# Mutating a minibinder against a GrpB family protein

The target is a GrpB family protein from Fibrisoma montanum.

Target sequence: MGNQINVELVAHNFRWNLLAKEEGSLLANVLGDQLITVHHIGSTAIPTIAAKPILDLIPVVRSLEEFDRYRTRMEGIGYQWRGEYGLVGRRYCTKADPATGRKLIHLHFYSIGSPEIDRHVAFRDYLLDRPDVAQAYLREKTRCQQLHANDSQSYSQCKSEWIKRVEAEALTHFDLK

Starting binder: SDEELIAKFKAGNAGELSSAEMQQLIRAFEAARRGDTELWDKLTPEQQADVIEASEYNQSSNR

In silico complex, binder last:
Amino acid sequence: MGNQINVELVAHNFRWNLLAKEEGSLLANVLGDQLITVHHIGSTAIPTIAAKPILDLIPVVRSLEEFDRYRTRMEGIGYQWRGEYGLVGRRYCTKADPATGRKLIHLHFYSIGSPEIDRHVAFRDYLLDRPDVAQAYLREKTRCQQLHANDSQSYSQCKSEWIKRVEAEALTHFDLK
Amino acid sequence: SDEELIAKFKAGNAGELSSAEMQQLIRAFEAARRGDTELWDKLTPEQQADVIEASEYNQSSNR
């Protein structure tokens, strides 16, 4: 196993919100009418908890098939094209810091109407509405980090059942089931 | 076949793989963690890193 990836949790950075908005504007310029909206999701969208310093965005497009025509333009603004990356109904793009090679931004493209959009947005909004749940998530992330400090995939697997349970609570909370 | 899958991955980057093909590689990663490295060891370090990333982000890392 030569590919150990350390789990780095850092304190919330208020610039993450600004970076997400700036990237959303850049995407709007590139994609024009194909882009419906951009959601900043994940722990970097929740100011009260530590997170990995990687932005997760959901750009919502009208059609993934039409979006595929923009591959070269996406690559032209620094993204690596990952296709579905193992999840049907998504296009995945990644951008790294050219100076350090560290991953900065992950784009999870979905078409309008995808249930994946609600699942991610509801989870974020639920934790924003419920500081007690956000702190429980921080404790769960810390527990999983301690167990898997040098294995980011195992870290993610460790928290997956907690996330699935709370995602279901979030969907119910917003009446989105 | 394993050879066709690896050739497709080598001929392009991960963006050329179907979801089913990527899931097969994620299963190879999981098998390697249990000691069955036959398919996993045929991948380059860069390919292995991509599969690990896909596995991570198909679960819950973006939350």

All structures here are predicted, and each reported effect reflects how a model rates the interface rather than any measurement.

## Helix 2 and the C-terminal tail

The first candidate, S19M/Q23M/S60Q, ranks far worse than the starting design. In that parent, binder S19 and Q23 hydrogen-bond to the target's E84–V88 loop, and S60 to the backbone of target S156. Methionine cannot replace those side-chain bonds, but the model finds no reliable placement for this candidate, so the cause stays open.

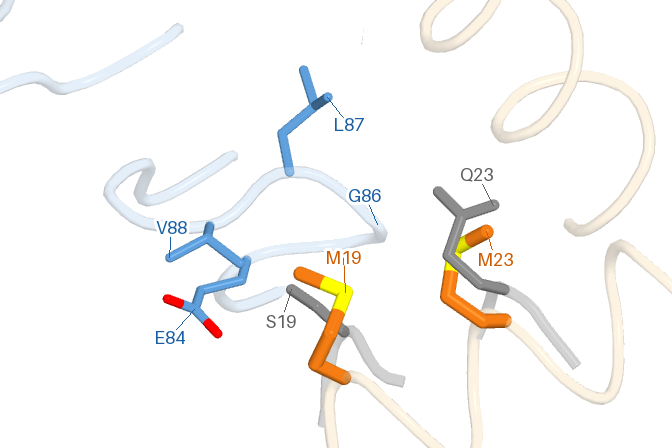
S19M and Q23M beside target E84, G86, L87 and V88, with old side chains gray, new ones orange and target residues blue. Each close-up shows one of several predicted models, with close polar atoms joined by dashes; the description keeps to bonds found in a majority of the models.

P45E/E56D/R63F is expected to hurt. Binder R63 forms a salt bridge with target E167 and lies against F123 and I163, whereas phenylalanine settles among target I41, D56, H108 and H120. The shorter aspartate at binder position 56 loses the salt bridge to target K52, and E45 only grazes the target. Either lost charge pair could matter.

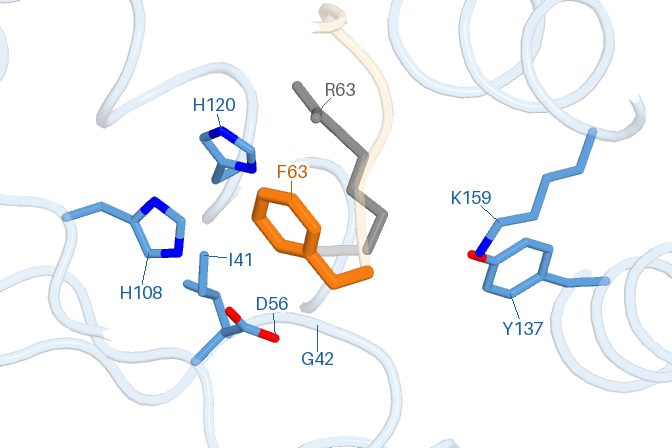
R63F with target I41, D56, H108, H120 and Y137.

E16D/S19A/S61D ranks better and becomes the parent. Binder D16 keeps the salt bridge to target R71. A19 trades serine's side-chain bonds for snug packing against target E84, G86, L87 and V88, with a backbone bond to E84. D61 exchanges a hydrogen bond to target S156 for a salt bridge with R119. The closer fit and added charge pair are both plausible contributors.

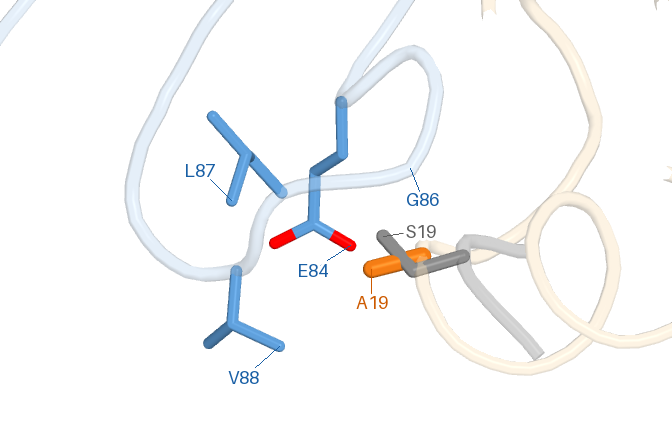
S19A against target E84, G86, L87 and V88.

## Helix 3 and the tail

A19G/I52N/Y57W is predicted to weaken binding sharply. Glycine removes the methyl group resting on the target loop, and binder N52 no longer reaches target Q153. Binder Y57 lies against target Y85, Y92 and H106 and hydrogen-bonds to K103 and H106; the bulkier tryptophan turns instead toward target D56 and H108. All three mutations give up contacts, so the cost may be shared.

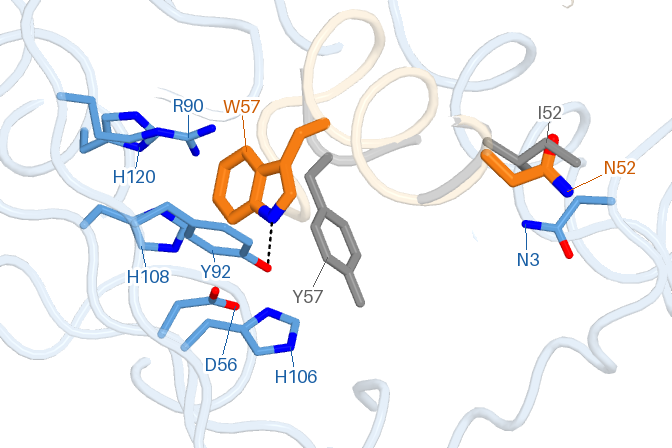
Y57W and I52N with target N3, D56, Y92, H106 and H108.

Q48E/N62P ranks worse. Binder N62 hydrogen-bonds to target Y92 and H106. Proline packs against target I41, D56, H108 and H120, but has no polar side chain and restricts the backbone, which may suit this polar pocket poorly. Binder E48 merely brushes target G2.

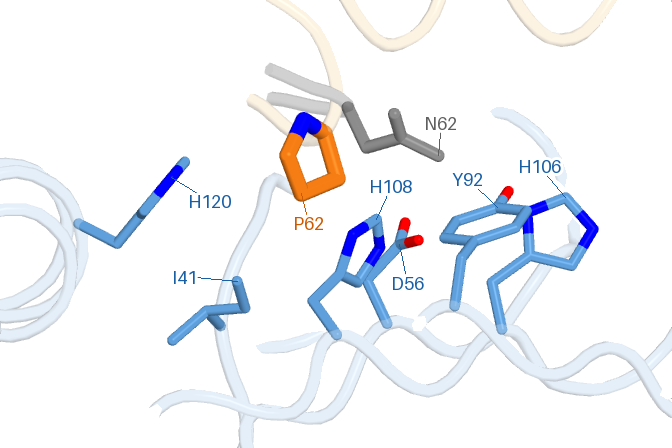
N62P among target I41, D56, Y92, H106, H108 and H120.

G15S/Y57E/D61M leaves the ranking about level. Binder S15 gains a hydrogen bond to target R71 as D16 loses its salt bridge there. E57 pairs with target R90 and still touches Y92, while M61 swaps the R119 salt bridge for packing on target L87, H108 and H120. Gains and losses may cancel.

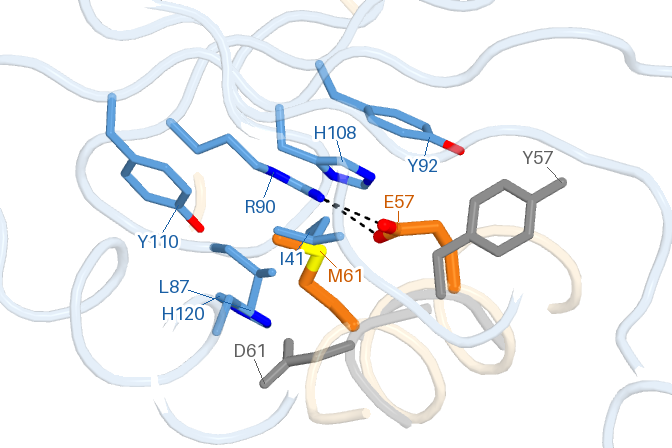
D61M and Y57E with target L87, R90, Y92, H108 and H120.

A54G/E56M/Y57D is expected to hurt badly. Binder G54 nearly loses touch with target Y85, and M56 gives up the salt bridge to target K52 and the hydrogen bonds to S152 and S156. D57 makes the same contacts that glutamate made in the previous candidate, so suspicion falls more on positions 54 and 56.

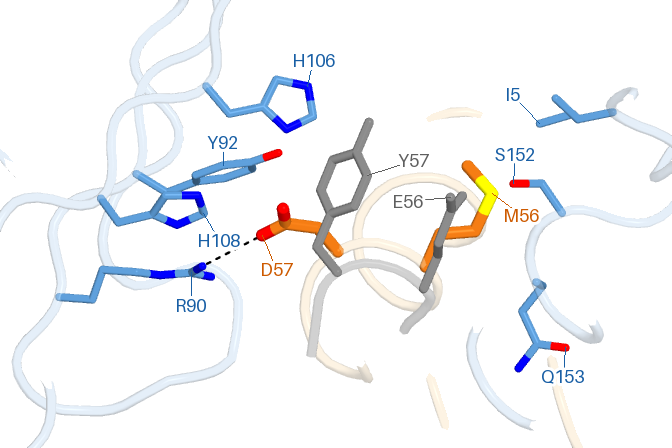
Y57D and E56M with target R90, Y92, S152 and Q153.

With Y57E/N62D/R63F, predicted binding weakens. This time binder E57 sits near the like-charged target D56, without pairing with R90. Binder D62 holds no stable contact, perhaps repelled by the same acid, and F63 again forfeits the salt bridge to target E167. Both candidates carrying R63F fall behind, though neither tests it alone.

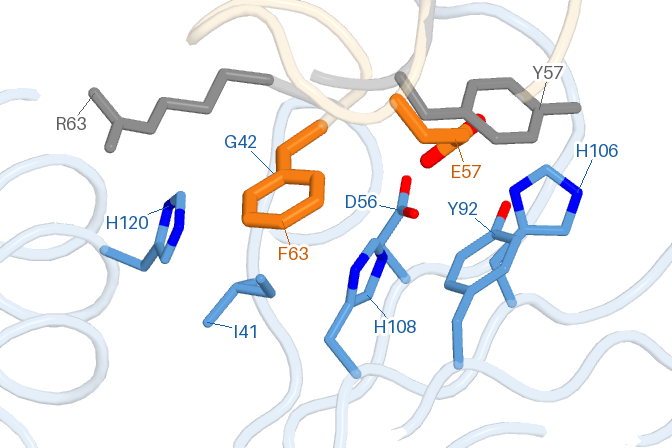
R63F and Y57E with target I41, D56, Y92, H108 and H120.

A14V/Q48K/I52T ranks about the same as the parent. Binder V14 keeps alanine's contact with target Y85 and adds R82. T52 retreats from target N3 and only skims Q153, while position 48 stays clear of the target. These peripheral positions seem to have some latitude.

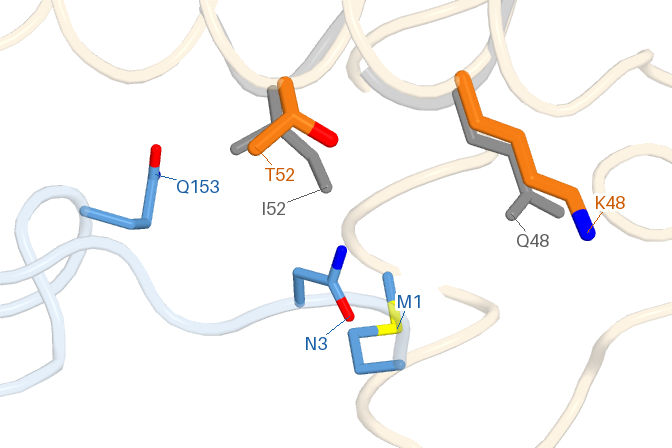
I52T and Q48K near target M1, N3 and Q153.

## Around the target's W81–V88 segment

G15L/M22L/Q48N ranks far worse. Binder G15 only skirts the target, whereas leucine presses on target W81 and R82. Meanwhile binder D16 loses its salt bridge to target R71, and A19 loses its hold on E84, so the added bulk may displace its neighbors. L22 keeps methionine's contacts with target Y85 and G86, and N48 makes no lasting contact.

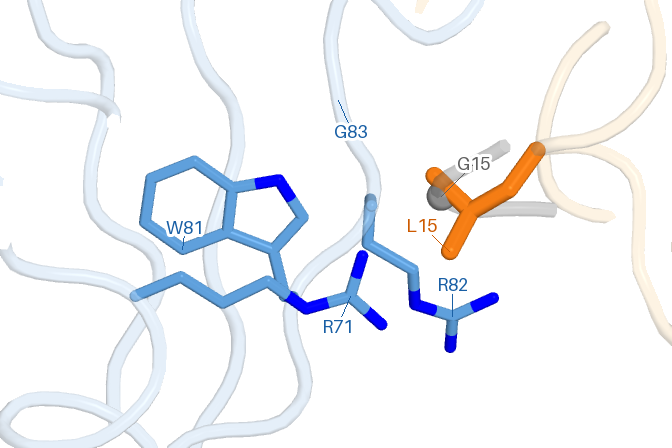
G15L beside target R71, W81, R82 and G83.

G15A/A19I is also predicted to weaken binding greatly. Binder A15 packs on target W81 and R82. I19 touches the same four loop residues as alanine but loses the backbone bond to target E84, and binder E53 and Y57 stop packing on target Y85. A branched side chain may hold the helix too far from the loop, although G15A could contribute.

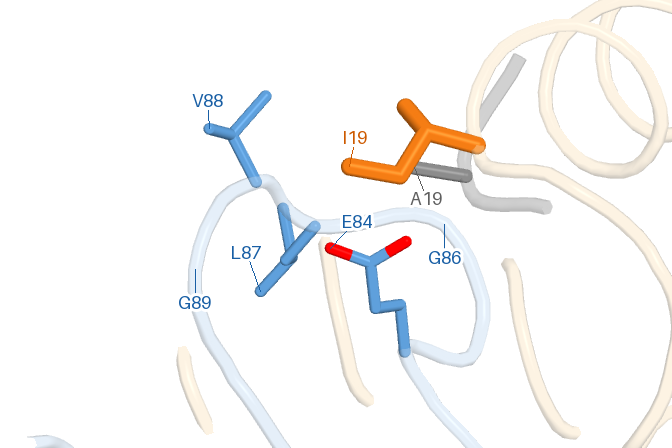
A19I against target E84, G86, L87, V88 and G89.

T44S/Y57V is expected to help, and both mutations pass into the new parent. Binder position 44 has no regular target contact before or after. V57 keeps the packing on target Y85 and Y92 while shedding tyrosine's hydrogen bonds, and binder D50 gains a hydrogen bond to Y85 as E53 loses one. A compact nonpolar group may fit these aromatic rings more easily, but the contacts do not clearly explain the gain.

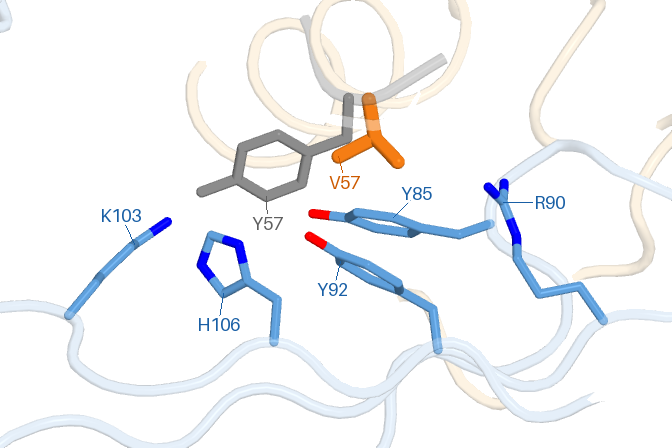
Y57V with target Y85, R90, Y92, K103 and H106.

G15P/A19E/I52K ranks far worse than this parent. Binder P15 leans on target R71, and D16 again loses its salt bridge. E19 keeps its backbone bond to target E84 but no longer packs on it, and brings a negative charge near that acid. Binder K52 scarcely reaches target Q153. Crowding at positions 15 and 19 is a plausible cause.

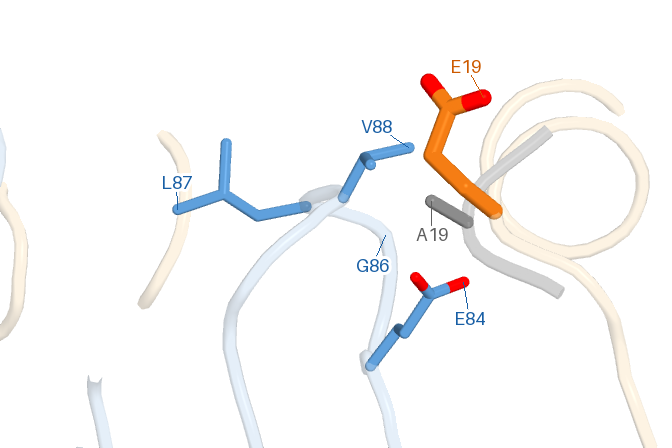
A19E beside target E84, G86, L87 and V88.

M22L/E53Q/A54K is expected to hurt severely, and yields no trustworthy pose. In the parent, all three binder residues touch target Y85, and E53 forms salt bridges with target R82 and K103. Removing that negative charge while adding a long lysine could disturb both charge balance and fit.

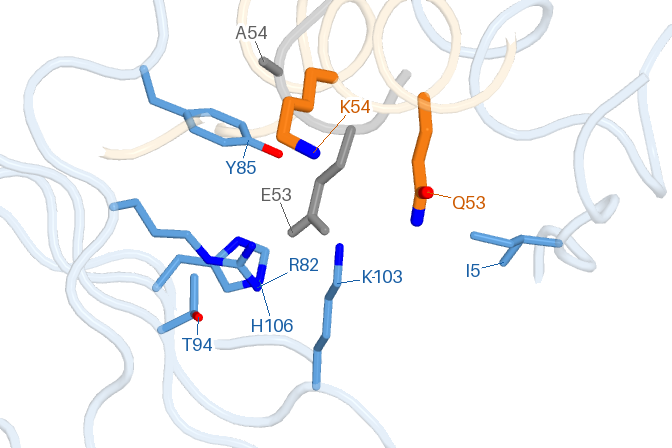
E53Q and A54K with target R82, Y85, T94, K103 and H106.

## Charged contacts across the interface

E53D/S55H makes little predicted difference. Binder D53 loses both salt bridges but hydrogen-bonds to target Y85, and H55 replaces serine's hydrogen bond to target Q153 with packing. The direct bridges from position 53 therefore look dispensable, at least when an acid remains there.

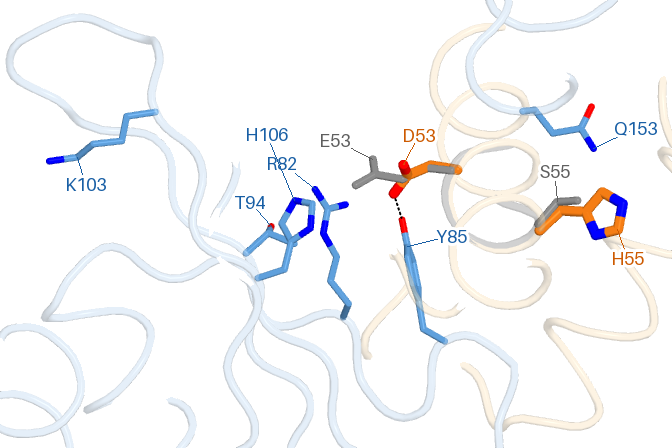
E53D and S55H with target R82, Y85, K103 and Q153.

G15E/R33K ranks worse. Binder E15 packs on target R71, W81 and R82 and takes over the R71 salt bridge from D16, so one charge pair simply replaces another. Binder K33 preserves arginine's hydrogen bonds to target Q153 and Q157. Position 15 seems the likelier source of the loss.

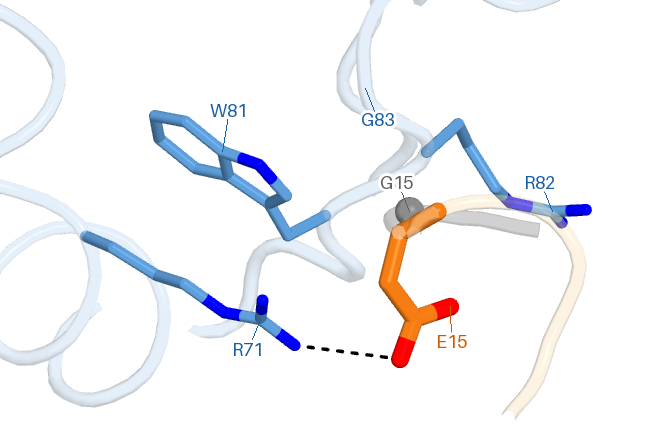
G15E with target R71, W81, R82 and G83.

S18R/E56D leaves predicted binding roughly unchanged. Binder position 18 just brushes target E84 with either residue. Binder D56 loses the salt bridge to target K52 but hydrogen-bonds to S152, S156 and the Q153 backbone, which may compensate. In hindsight, this points toward R63F in the earlier P45E/E56D/R63F candidate, though the parents differ.

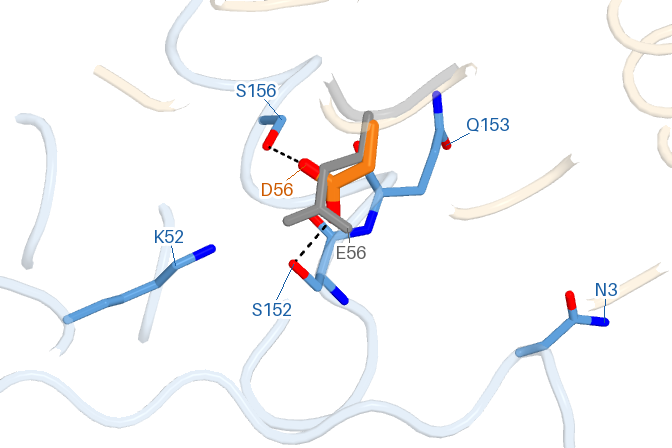
E56D with target K52, S152, Q153 and S156.

Q23E/A54K/E56P ranks far worse, with no dependable placement on the target. In the parent, binder Q23 hydrogen-bonds to the backbone of target G86, which glutamate could not do as a donor. Lysine again replaces the small A54 beside target Y85, and proline removes binder E56's polar side chain and probably distorts helix 3. Any of these could be responsible.

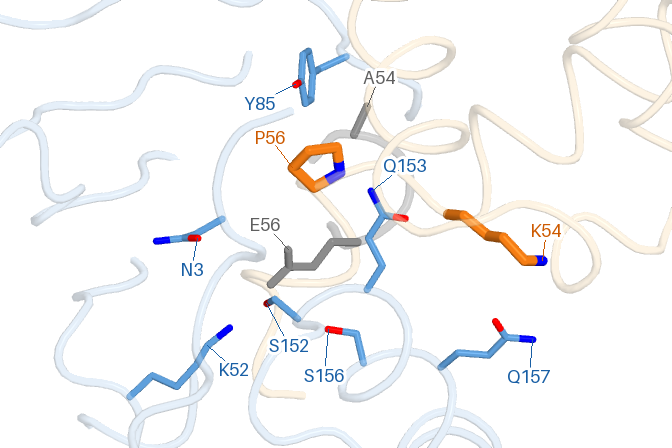
E56P and A54K with target K52, Y85, S152, Q153 and S156.

## The resulting design

The best design carries E16D/S19A/T44S/Y57V/S61D. It ranks far better than the start, and its predicted interface is confident.

Final binder: SDEELIAKFKAGNAGDLSAAEMQQLIRAFEAARRGDTELWDKLSPEQQADVIEASEVNQSDNR

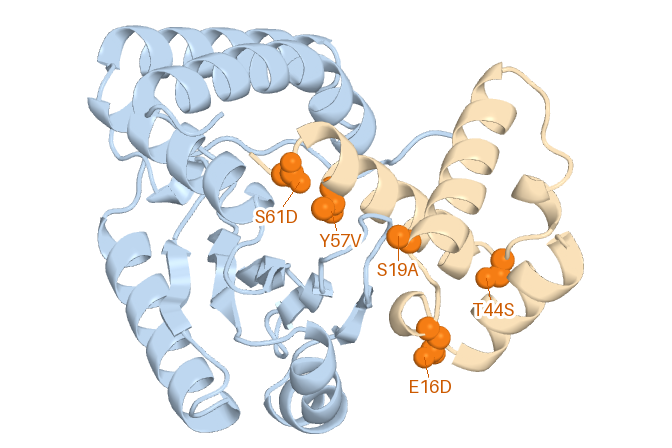
The whole final complex, with the target pale blue, the binder pale orange and side chains that differ from the start as orange spheres.

The predictions favor a close fit around the target's E84–V88 loop, especially Y85. Binder positions 19 and 54 do best as alanine, since candidates with glycine or a large side chain at either rank far worse. M22 and Q23 complete that surface. Position 15 favors glycine, with serine tolerated in one combination. At 57, the best design puts a compact valine against target Y85 and Y92.

Around this core, the predictions favor acids at binder 16 and 61, facing target R71 and R119, and at 50 and 53, near R82 and K103. Position 56 accepts glutamate or aspartate against the target's S152–S156 stretch. The tail does best with N62 hydrogen-bonding in its polar pocket and R63 paired with target E167.

The substitutions to avoid are bulk at binder 15, 19 or 54, tryptophan at 57, methionine or proline at 56, proline or aspartate at 62, and phenylalanine at 63. Because every candidate combines mutations, these preferences remain inferences from the predictions.